Side-chain swaps in a minibinder against a dehydrogenase domain

A lysine, with its long hydrocarbon stem and charged tip, sits at the start of a strand rich in aromatic residues in the target, a D-isomer specific 2-hydroxyacid dehydrogenase catalytic domain-containing protein from Pseudomonadota.

Target sequence: MYITVIDNARFPDTVEFPMLKAAKYGWQEYPQLTPEQIGENCWRTHIIITLGTELPAEVLAKLPMLKLVIEARAGLVDLETAVARGIAVSRMPEGLGCSHFCKEAVETIDDFMAGKVRHRLV

Starting sequence of the 92-residue minibinder: NPGVKTRGFNPQALKDQLRRLIANPDEDFTDEEFENFLDFLEEARNPASVAAEDFEQLYDLLVELDRRHPSPRSRRLVRRIREVRRIRRRAQ

Computed backbone of the complex, before any changes:
Amino acid sequence: MYITVIDNARFPDTVEFPMLKAAKYGWQEYPQLTPEQIGENCWRTHIIITLGTELPAEVLAKLPMLKLVIEARAGLVDLETAVARGIAVSRMPEGLGCSHFCKEAVETIDDFMAGKVRHRLV
Amino acid sequence: NPGVKTRGFNPQALKDQLRRLIANPDEDFTDEEFENFLDFLEEARNPASVAAEDFEQLYDLLVELDRRHPSPRSRRLVRRIREVRRIRRRAQ
């Protein structure tokens, strides 16, 4: 299971994502990926965490392995394309501080690996 | 902000797996658990990849498991972690 944070520069350097419960997983965090770089670096990614970077249909089309997107706010993911491709989208609760977001995102991924989708929009 | 960050193993989850096996003599490593430990040990050859405290705690737990409940898998992992420990010490 491969997880990519595409834009961790949107959070302070002191904020970190907790460990997943799984003993082994693929995890990468980038400061900020451009649309082209998302295609280049995330083509094997199963789960994207976006803190504010949009994932329009043309970007999603480059991501054949994508199963889940965790978005920090409304309007980042093209929901019509996600539905058409069977990509789950989870939106974190509003008003979370950065540390609470990171904890909630990791718990959402732990649930997803167990067959549950927390905070699911589609 | 920092550059690219990567991680692939949860040392606490690995310790908890060993503690479970120590506590439950009728259990053995699943195929996935065994392969994950082999993969972890390959990564741990590089001291920068795995903190010394985590590595030494995993070493102690694995040796204890093999002492209490020896199995083909525990013996193979003990041989491997001893070799990796030597490699890490030479890299200091």

All structures and binding effects were computed, and none was tested experimentally. Each step was compared with the reference, the best design up to that point. The starting design could not be placed confidently on the target.

Step 1 combined N1L, at the binder's N-terminus, with N36Y, in its second helix. Predicted binding fell. Neither design had a reliable pose, so no contact could explain the loss, and both swaps were dropped.

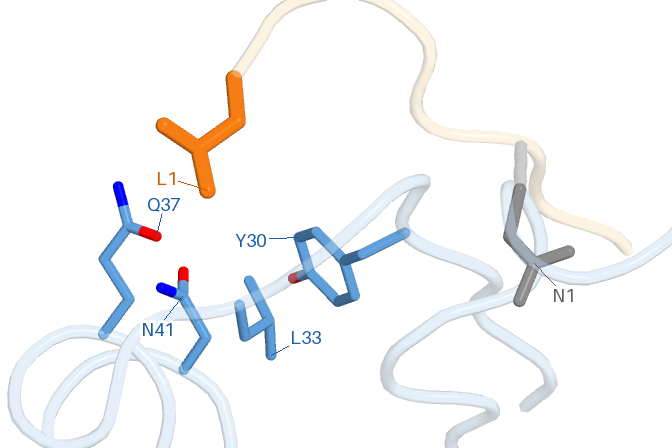
N1L near target Tyr30, Leu33, Gln37 and Asn41, with the old side chain gray, the new one orange and target residues blue. Only one of the repeated predictions is pictured each time, with dashes for its possible hydrogen bonds; the discussion ignores those that don't recur across predictions.

Step 2 tested R7I in the binder's first strand, and the computed verdict was a loss. A branched hydrocarbon replaced a long, charged side chain, but the placement remained uncertain and the swap was set aside.

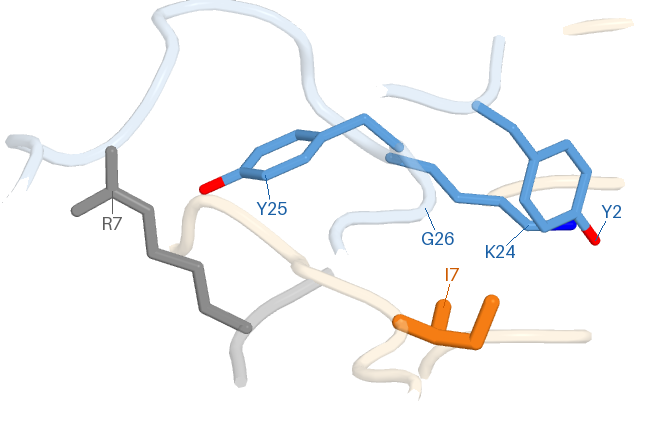
R7I with target Tyr2, Lys24, Tyr25 and Gly26.

Step 3 made R7F, which impaired modeled binding. An aromatic ring at this position also left the pose unresolved, and the starting design remained the reference.

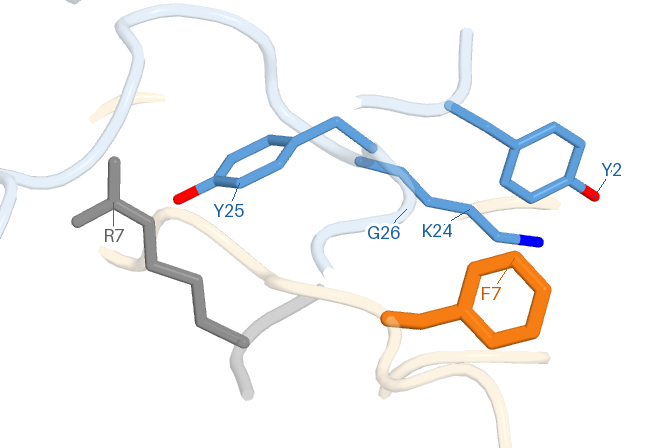
R7F with target Tyr2, Lys24, Tyr25 and Gly26.

With G8R in step 4, the predicted strength of binding grew greatly. A defined pose emerged, in which binder Arg8 formed a backbone hydrogen bond with target Tyr25 despite lying near the like charge of target Lys24. Replacing flexible glycine may have steadied the binder's strand for pairing with the target's. This variant became the reference.

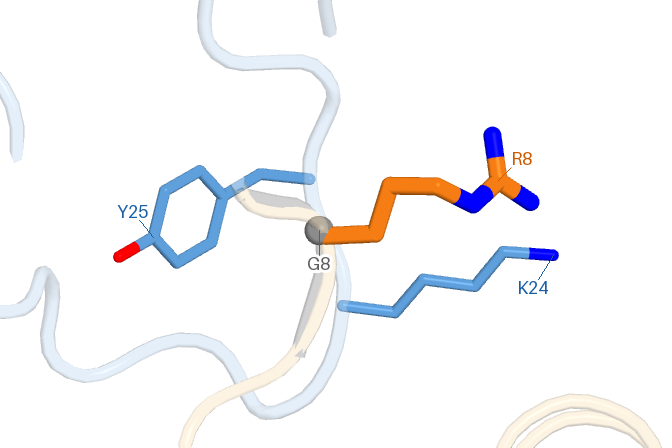
G8R with target Lys24 and Tyr25.

Step 5 paired F9L with N36Q and sharply reduced expected binding. Binder Phe9, in the strand, and Asn36, in the second helix, had both rested against target Lys24. With a smaller hydrocarbon at one position and a longer amide at the other, the pose became uncertain. The pair was discarded.

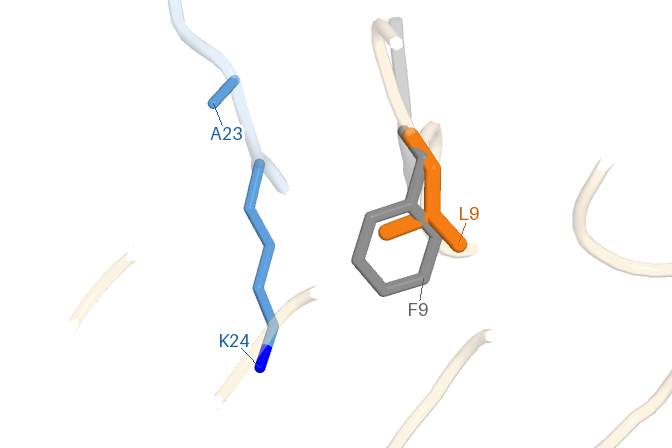
F9L with target Ala23 and Lys24.

Step 6 introduced P2I and F9M, with a large predicted loss in complex formation. Binder Pro2 had made no lasting target contact, whereas Phe9 had lain against target Lys24. Flexible methionine may have been a poor substitute for a flat ring, though the proline swap could also have contributed. No reliable pose remained, and neither swap was kept.

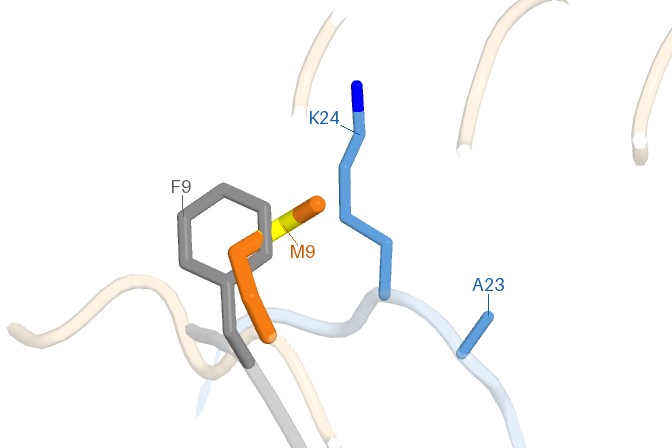
F9M with target Ala23 and Lys24.

Step 7 examined R7G with N36E, and modeled binding dropped steeply. Binder Arg7 had hydrogen-bonded to the backbone of target Phe17 and Pro18 and packed against target Met19, Tyr25 and Trp27. Glycine removed that side chain and probably loosened the strand, while glutamate altered a neighbor of target Lys24. The pose was lost and the reference stood.

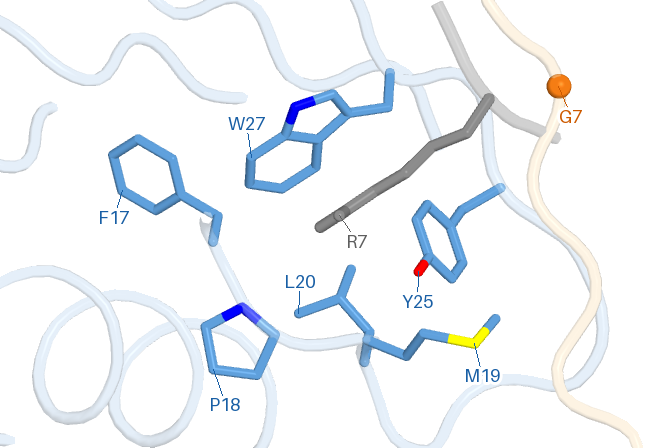
R7G with target Phe17, Pro18, Met19, Tyr25 and Trp27.

Step 8 placed A13Y and Q17F in the binder's first helix, and the computed verdict was a heavy loss. Binder Tyr13 extended alanine's contact with target Ala23 to Lys21 and Ala22, while binder Phe17 lost glutamine's marginal touch on Ala23. The pose shifted, trading strand contacts at target Glu29 and Tyr30 for others at Trp27 and Gln28. Wider coverage of the loop was evidently insufficient, and both swaps were dropped.

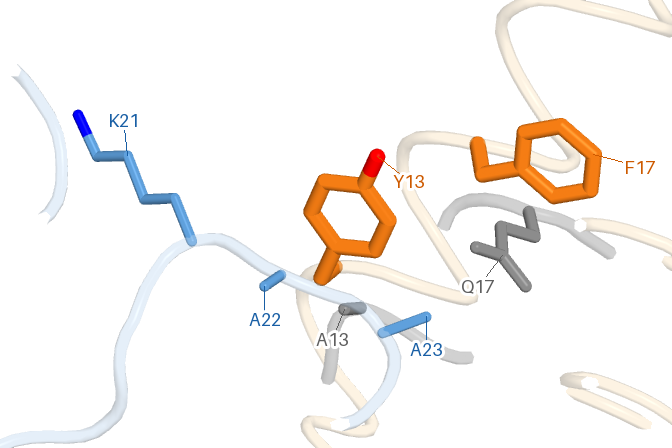
A13Y and Q17F with target Lys21, Ala22 and Ala23.

In step 9, K5E with F9R severely impaired predicted binding. Binder Lys5 had paired through its backbone with target Glu29, and Phe9 had packed against target Lys24. Each swap put a like charge at one of these contacts, so repulsion plausibly contributed to the loss of a defined pose. Neither was retained.

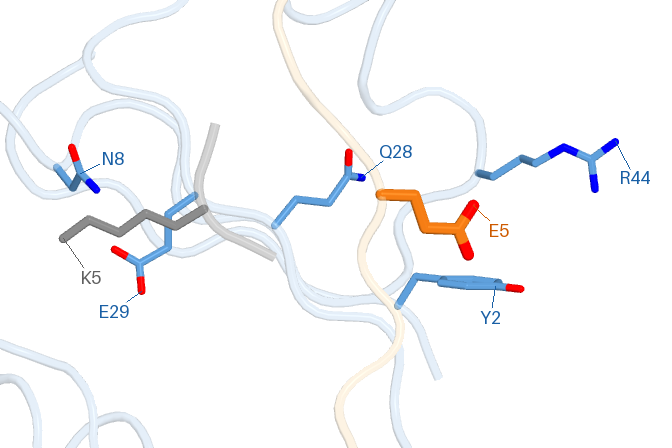
K5E with target Tyr2, Asn8, Gln28, Glu29 and Arg44.

For F9Y with D39N in step 10, the expected strength of binding shrank greatly. One swap added a hydroxyl to the ring beside target Lys24, and the other removed the charge through which binder Asp39, in the second helix, had formed a salt bridge with that lysine. Either could have unsettled the pose, which became unreliable. The reference was unchanged.

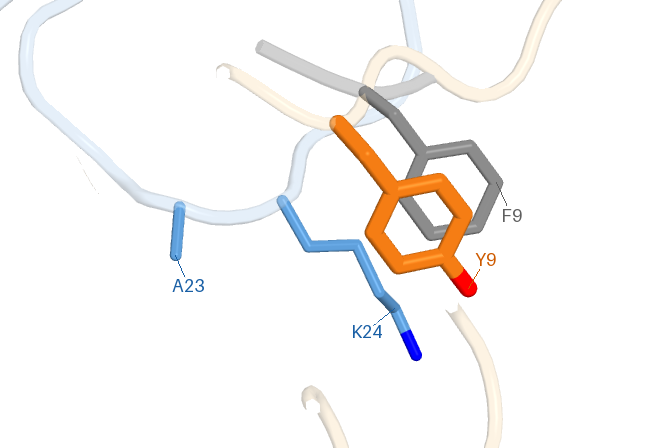
F9Y with target Ala23 and Lys24.

Step 11 combined R7I with A13I and improved modeled binding. Binder Ile7 gave up arginine's hydrogen bonds and packed against target Lys24, while binder Ile13 covered target Lys21, Ala22 and Ala23. The pose shifted: binder Thr6 paired with the backbone of target Trp27, binder Arg8 settled against target Tyr25 and Trp27, and contacts with target Glu29 and Tyr30 were lost. R7I alone had been unfavorable in the starting design, so any benefit from it presumably depended on binder Arg8 or Ile13. Both swaps entered the reference.

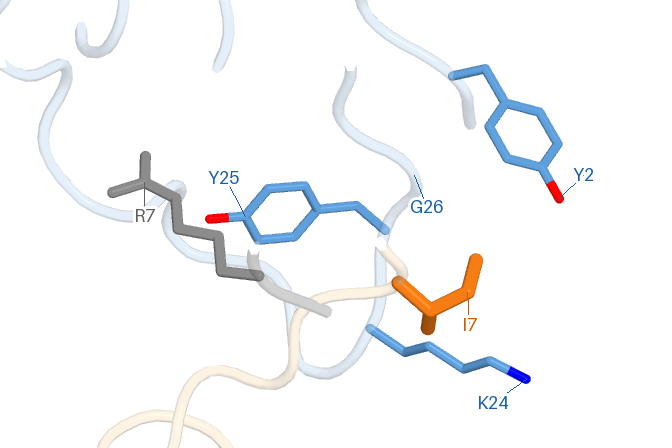
R7I with target Tyr2, Lys24, Tyr25 and Gly26.

Step 12 tested V4A with I7V and made essentially no difference to predicted complex formation. Binder position 4 still only grazed target Gln28, and Val7 preserved the packing against target Lys24. A smaller branched side chain apparently sufficed there, but the reference was retained.

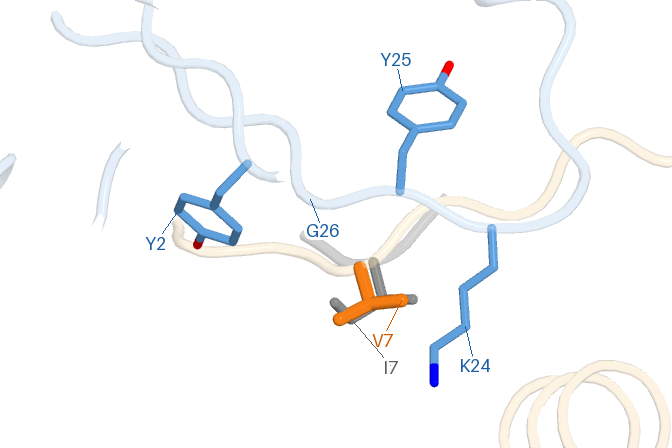
I7V with target Tyr2, Lys24, Tyr25 and Gly26.

Step 13 joined F9L to L14I, and computed binding fell sharply. Binder Leu9 still reached target Lys24, but Ile14, in the first helix, lost leucine's contact with target Ala23. The missing ring, the lost contact or isoleucine's lower helix preference could have been responsible. The pair was discarded.

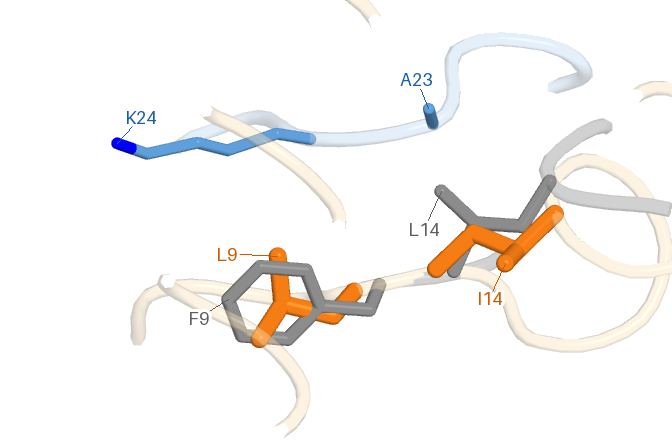
F9L and L14I with target Ala23 and Lys24.

Step 14 made I13W, and the predicted verdict was a large loss. Binder Trp13 touched target Ala23 but no longer Lys21 or Ala22. Binder Asn10 gained contacts with this loop, while binder Leu14 and Asn36 lost theirs with target Ala23 and Lys24. The indole was probably too bulky to let both helices sit closely, and isoleucine stayed.

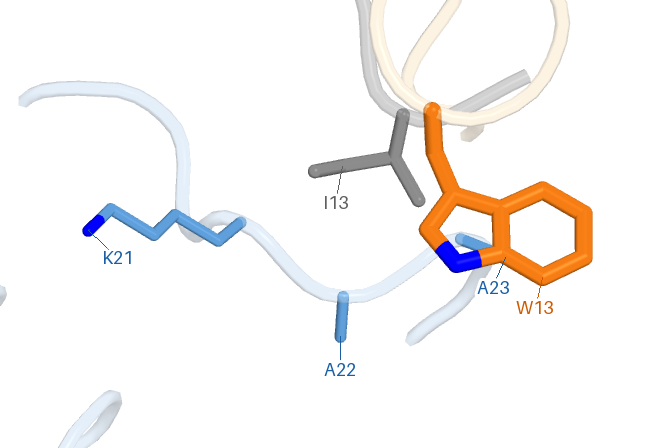
I13W with target Lys21, Ala22 and Ala23.

In step 15, G3I with N36I improved expected binding. Binder Ile3 packed against target Tyr30 and Pro31, where glycine had only brushed the surface, and Ile36 added target Ala23 to the existing Lys24 contact. Binder Asn1 also engaged target Asn8 and Ala9, although binder Leu14 left target Ala23. Added nonpolar packing at both ends of the site probably helped, but the shares could not be separated. Both swaps joined the reference.

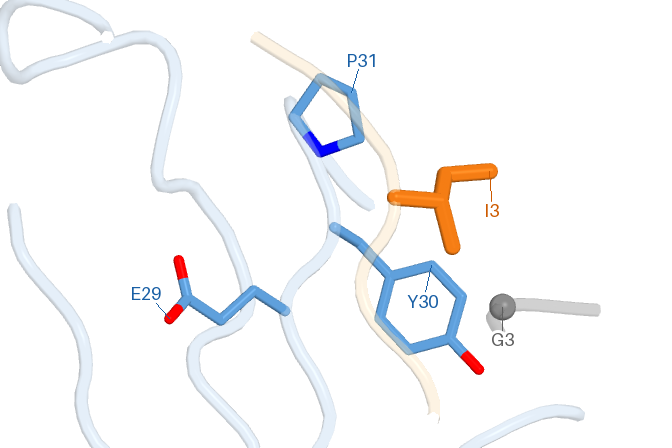
G3I with target Glu29, Tyr30 and Pro31.

With V4K and T6L in step 16, modeled binding weakened. Both binder positions kept their backbone hydrogen bonds, to target Glu29 and Trp27 respectively, and Lys4 added a salt bridge to Glu29. However, binder Pro2 lost its hydrogen bond to target Asn8. Removing beta-branched residues, which favor strands, may have outweighed the new charge pair. Neither swap was kept.

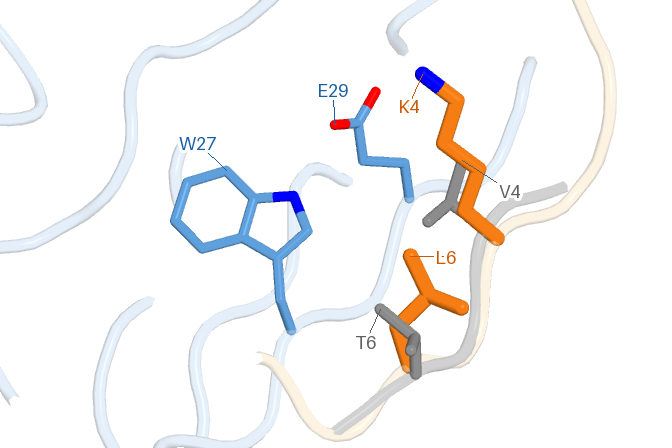
V4K and T6L with target Trp27 and Glu29.

Step 17 tested V4A alone, which reduced predicted binding. Binder Val4 had packed and paired with target Glu29, whereas alanine merely skimmed target Gln28, and binder Asn1 lost its hold on target Asn8 and Ala9. The same swap had been tolerated in step 12, suggesting that valine mattered once this end of the strand was engaged. Valine was retained.

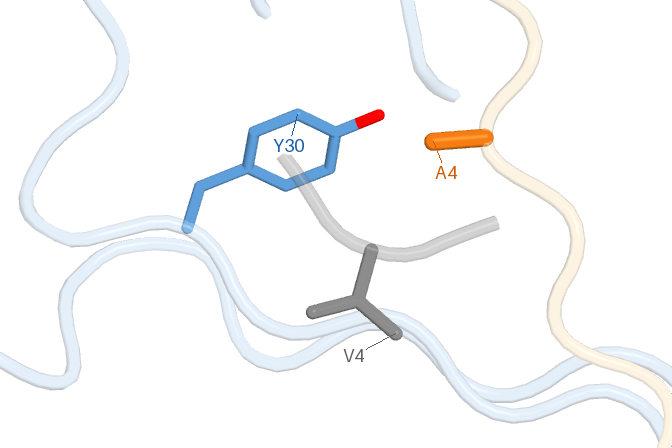
V4A with target Tyr30.

Step 18 combined I7Y with I36W, at a large computed cost to complex formation. Binder Tyr7 hydrogen-bonded to target Tyr2 and spread over target Lys24, Tyr25 and Gly26, while Trp36 kept isoleucine's partners. Binder Arg8 gained a salt bridge with target Glu29, but binder Asn1 again lost target Asn8 and Ala9. The larger rings may have displaced the binder despite their added contacts, and both were dropped.

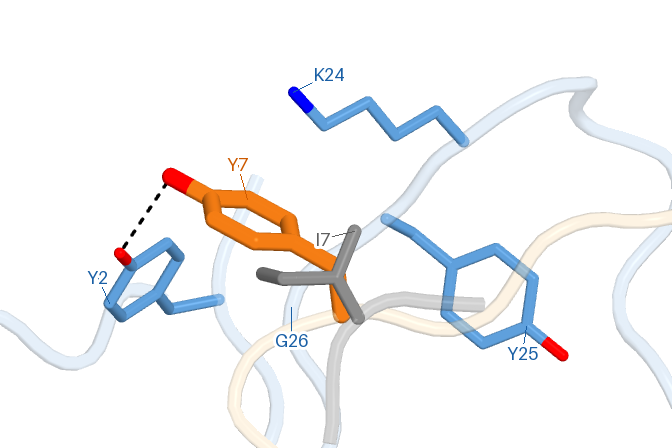
I7Y with target Tyr2, Lys24, Tyr25 and Gly26.

Step 19 introduced N1K and K5M, and predicted binding declined. Binder Asn1 had hydrogen-bonded to the backbone of target Asn8 and Phe11, whereas lysine only grazed target Pro31. Binder Met5 preserved the contact with target Gln28, but binder Pro2 and Val4 lost interactions. The short amide probably anchored the terminus better, though its effect was not isolated. The reference stood.

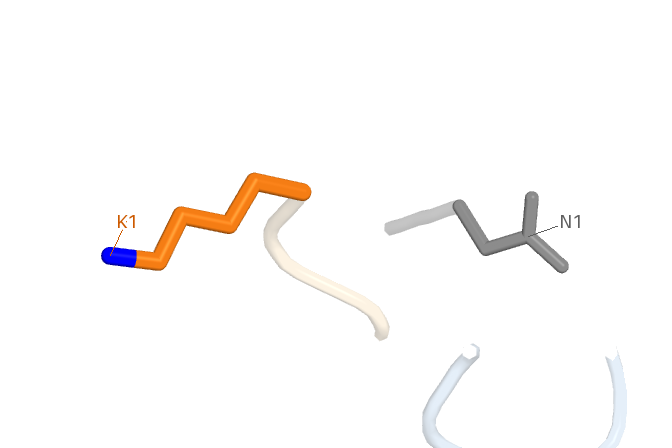
N1K, with no target residue close enough to be drawn.

The best design was that of step 15, carrying G3I, R7I, G8R, A13I and N36I. It had a confidently modeled interface and far better predicted binding than the start.

Final sequence: NPIVKTIRFNPQILKDQLRRLIANPDEDFTDEEFEIFLDFLEEARNPASVAAEDFEQLYDLLVELDRRHPSPRSRRLVRRIREVRRIRRRAQ

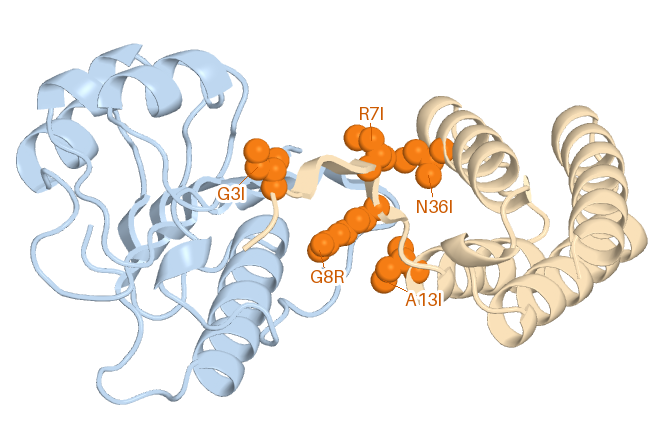
The complex of target (pale blue) and final binder (pale orange), with side chains changed by G3I, R7I, G8R, A13I and N36I as orange spheres.

The predictions favored a binder strand paired with the target's, with binder Val4, Thr6 and Arg8 bonded to the backbone of target Glu29, Trp27 and Tyr25. Beta-branched residues suited binder positions 4 and 6, and the long Arg8 side chain lay across target Met19, Tyr25 and Trp27. Target Lys24 was best surrounded by binder Ile7 or Val7, Phe9 and Ile36, with Asp39 meeting its charge. Binder Ile13 and Asn10 held the preceding target loop, while Ile3 covered target Tyr30 and Pro31 and Asn1 anchored the terminus near target Asn8.

The predictions disfavored glycine at binder positions 7 and 8, large aromatics at 7, 13 and 36, and any tested replacement of Phe9, although much of this evidence came from paired swaps. Extra contacts or salt bridges brought no modeled benefit when they came at the expense of the N-terminal anchor.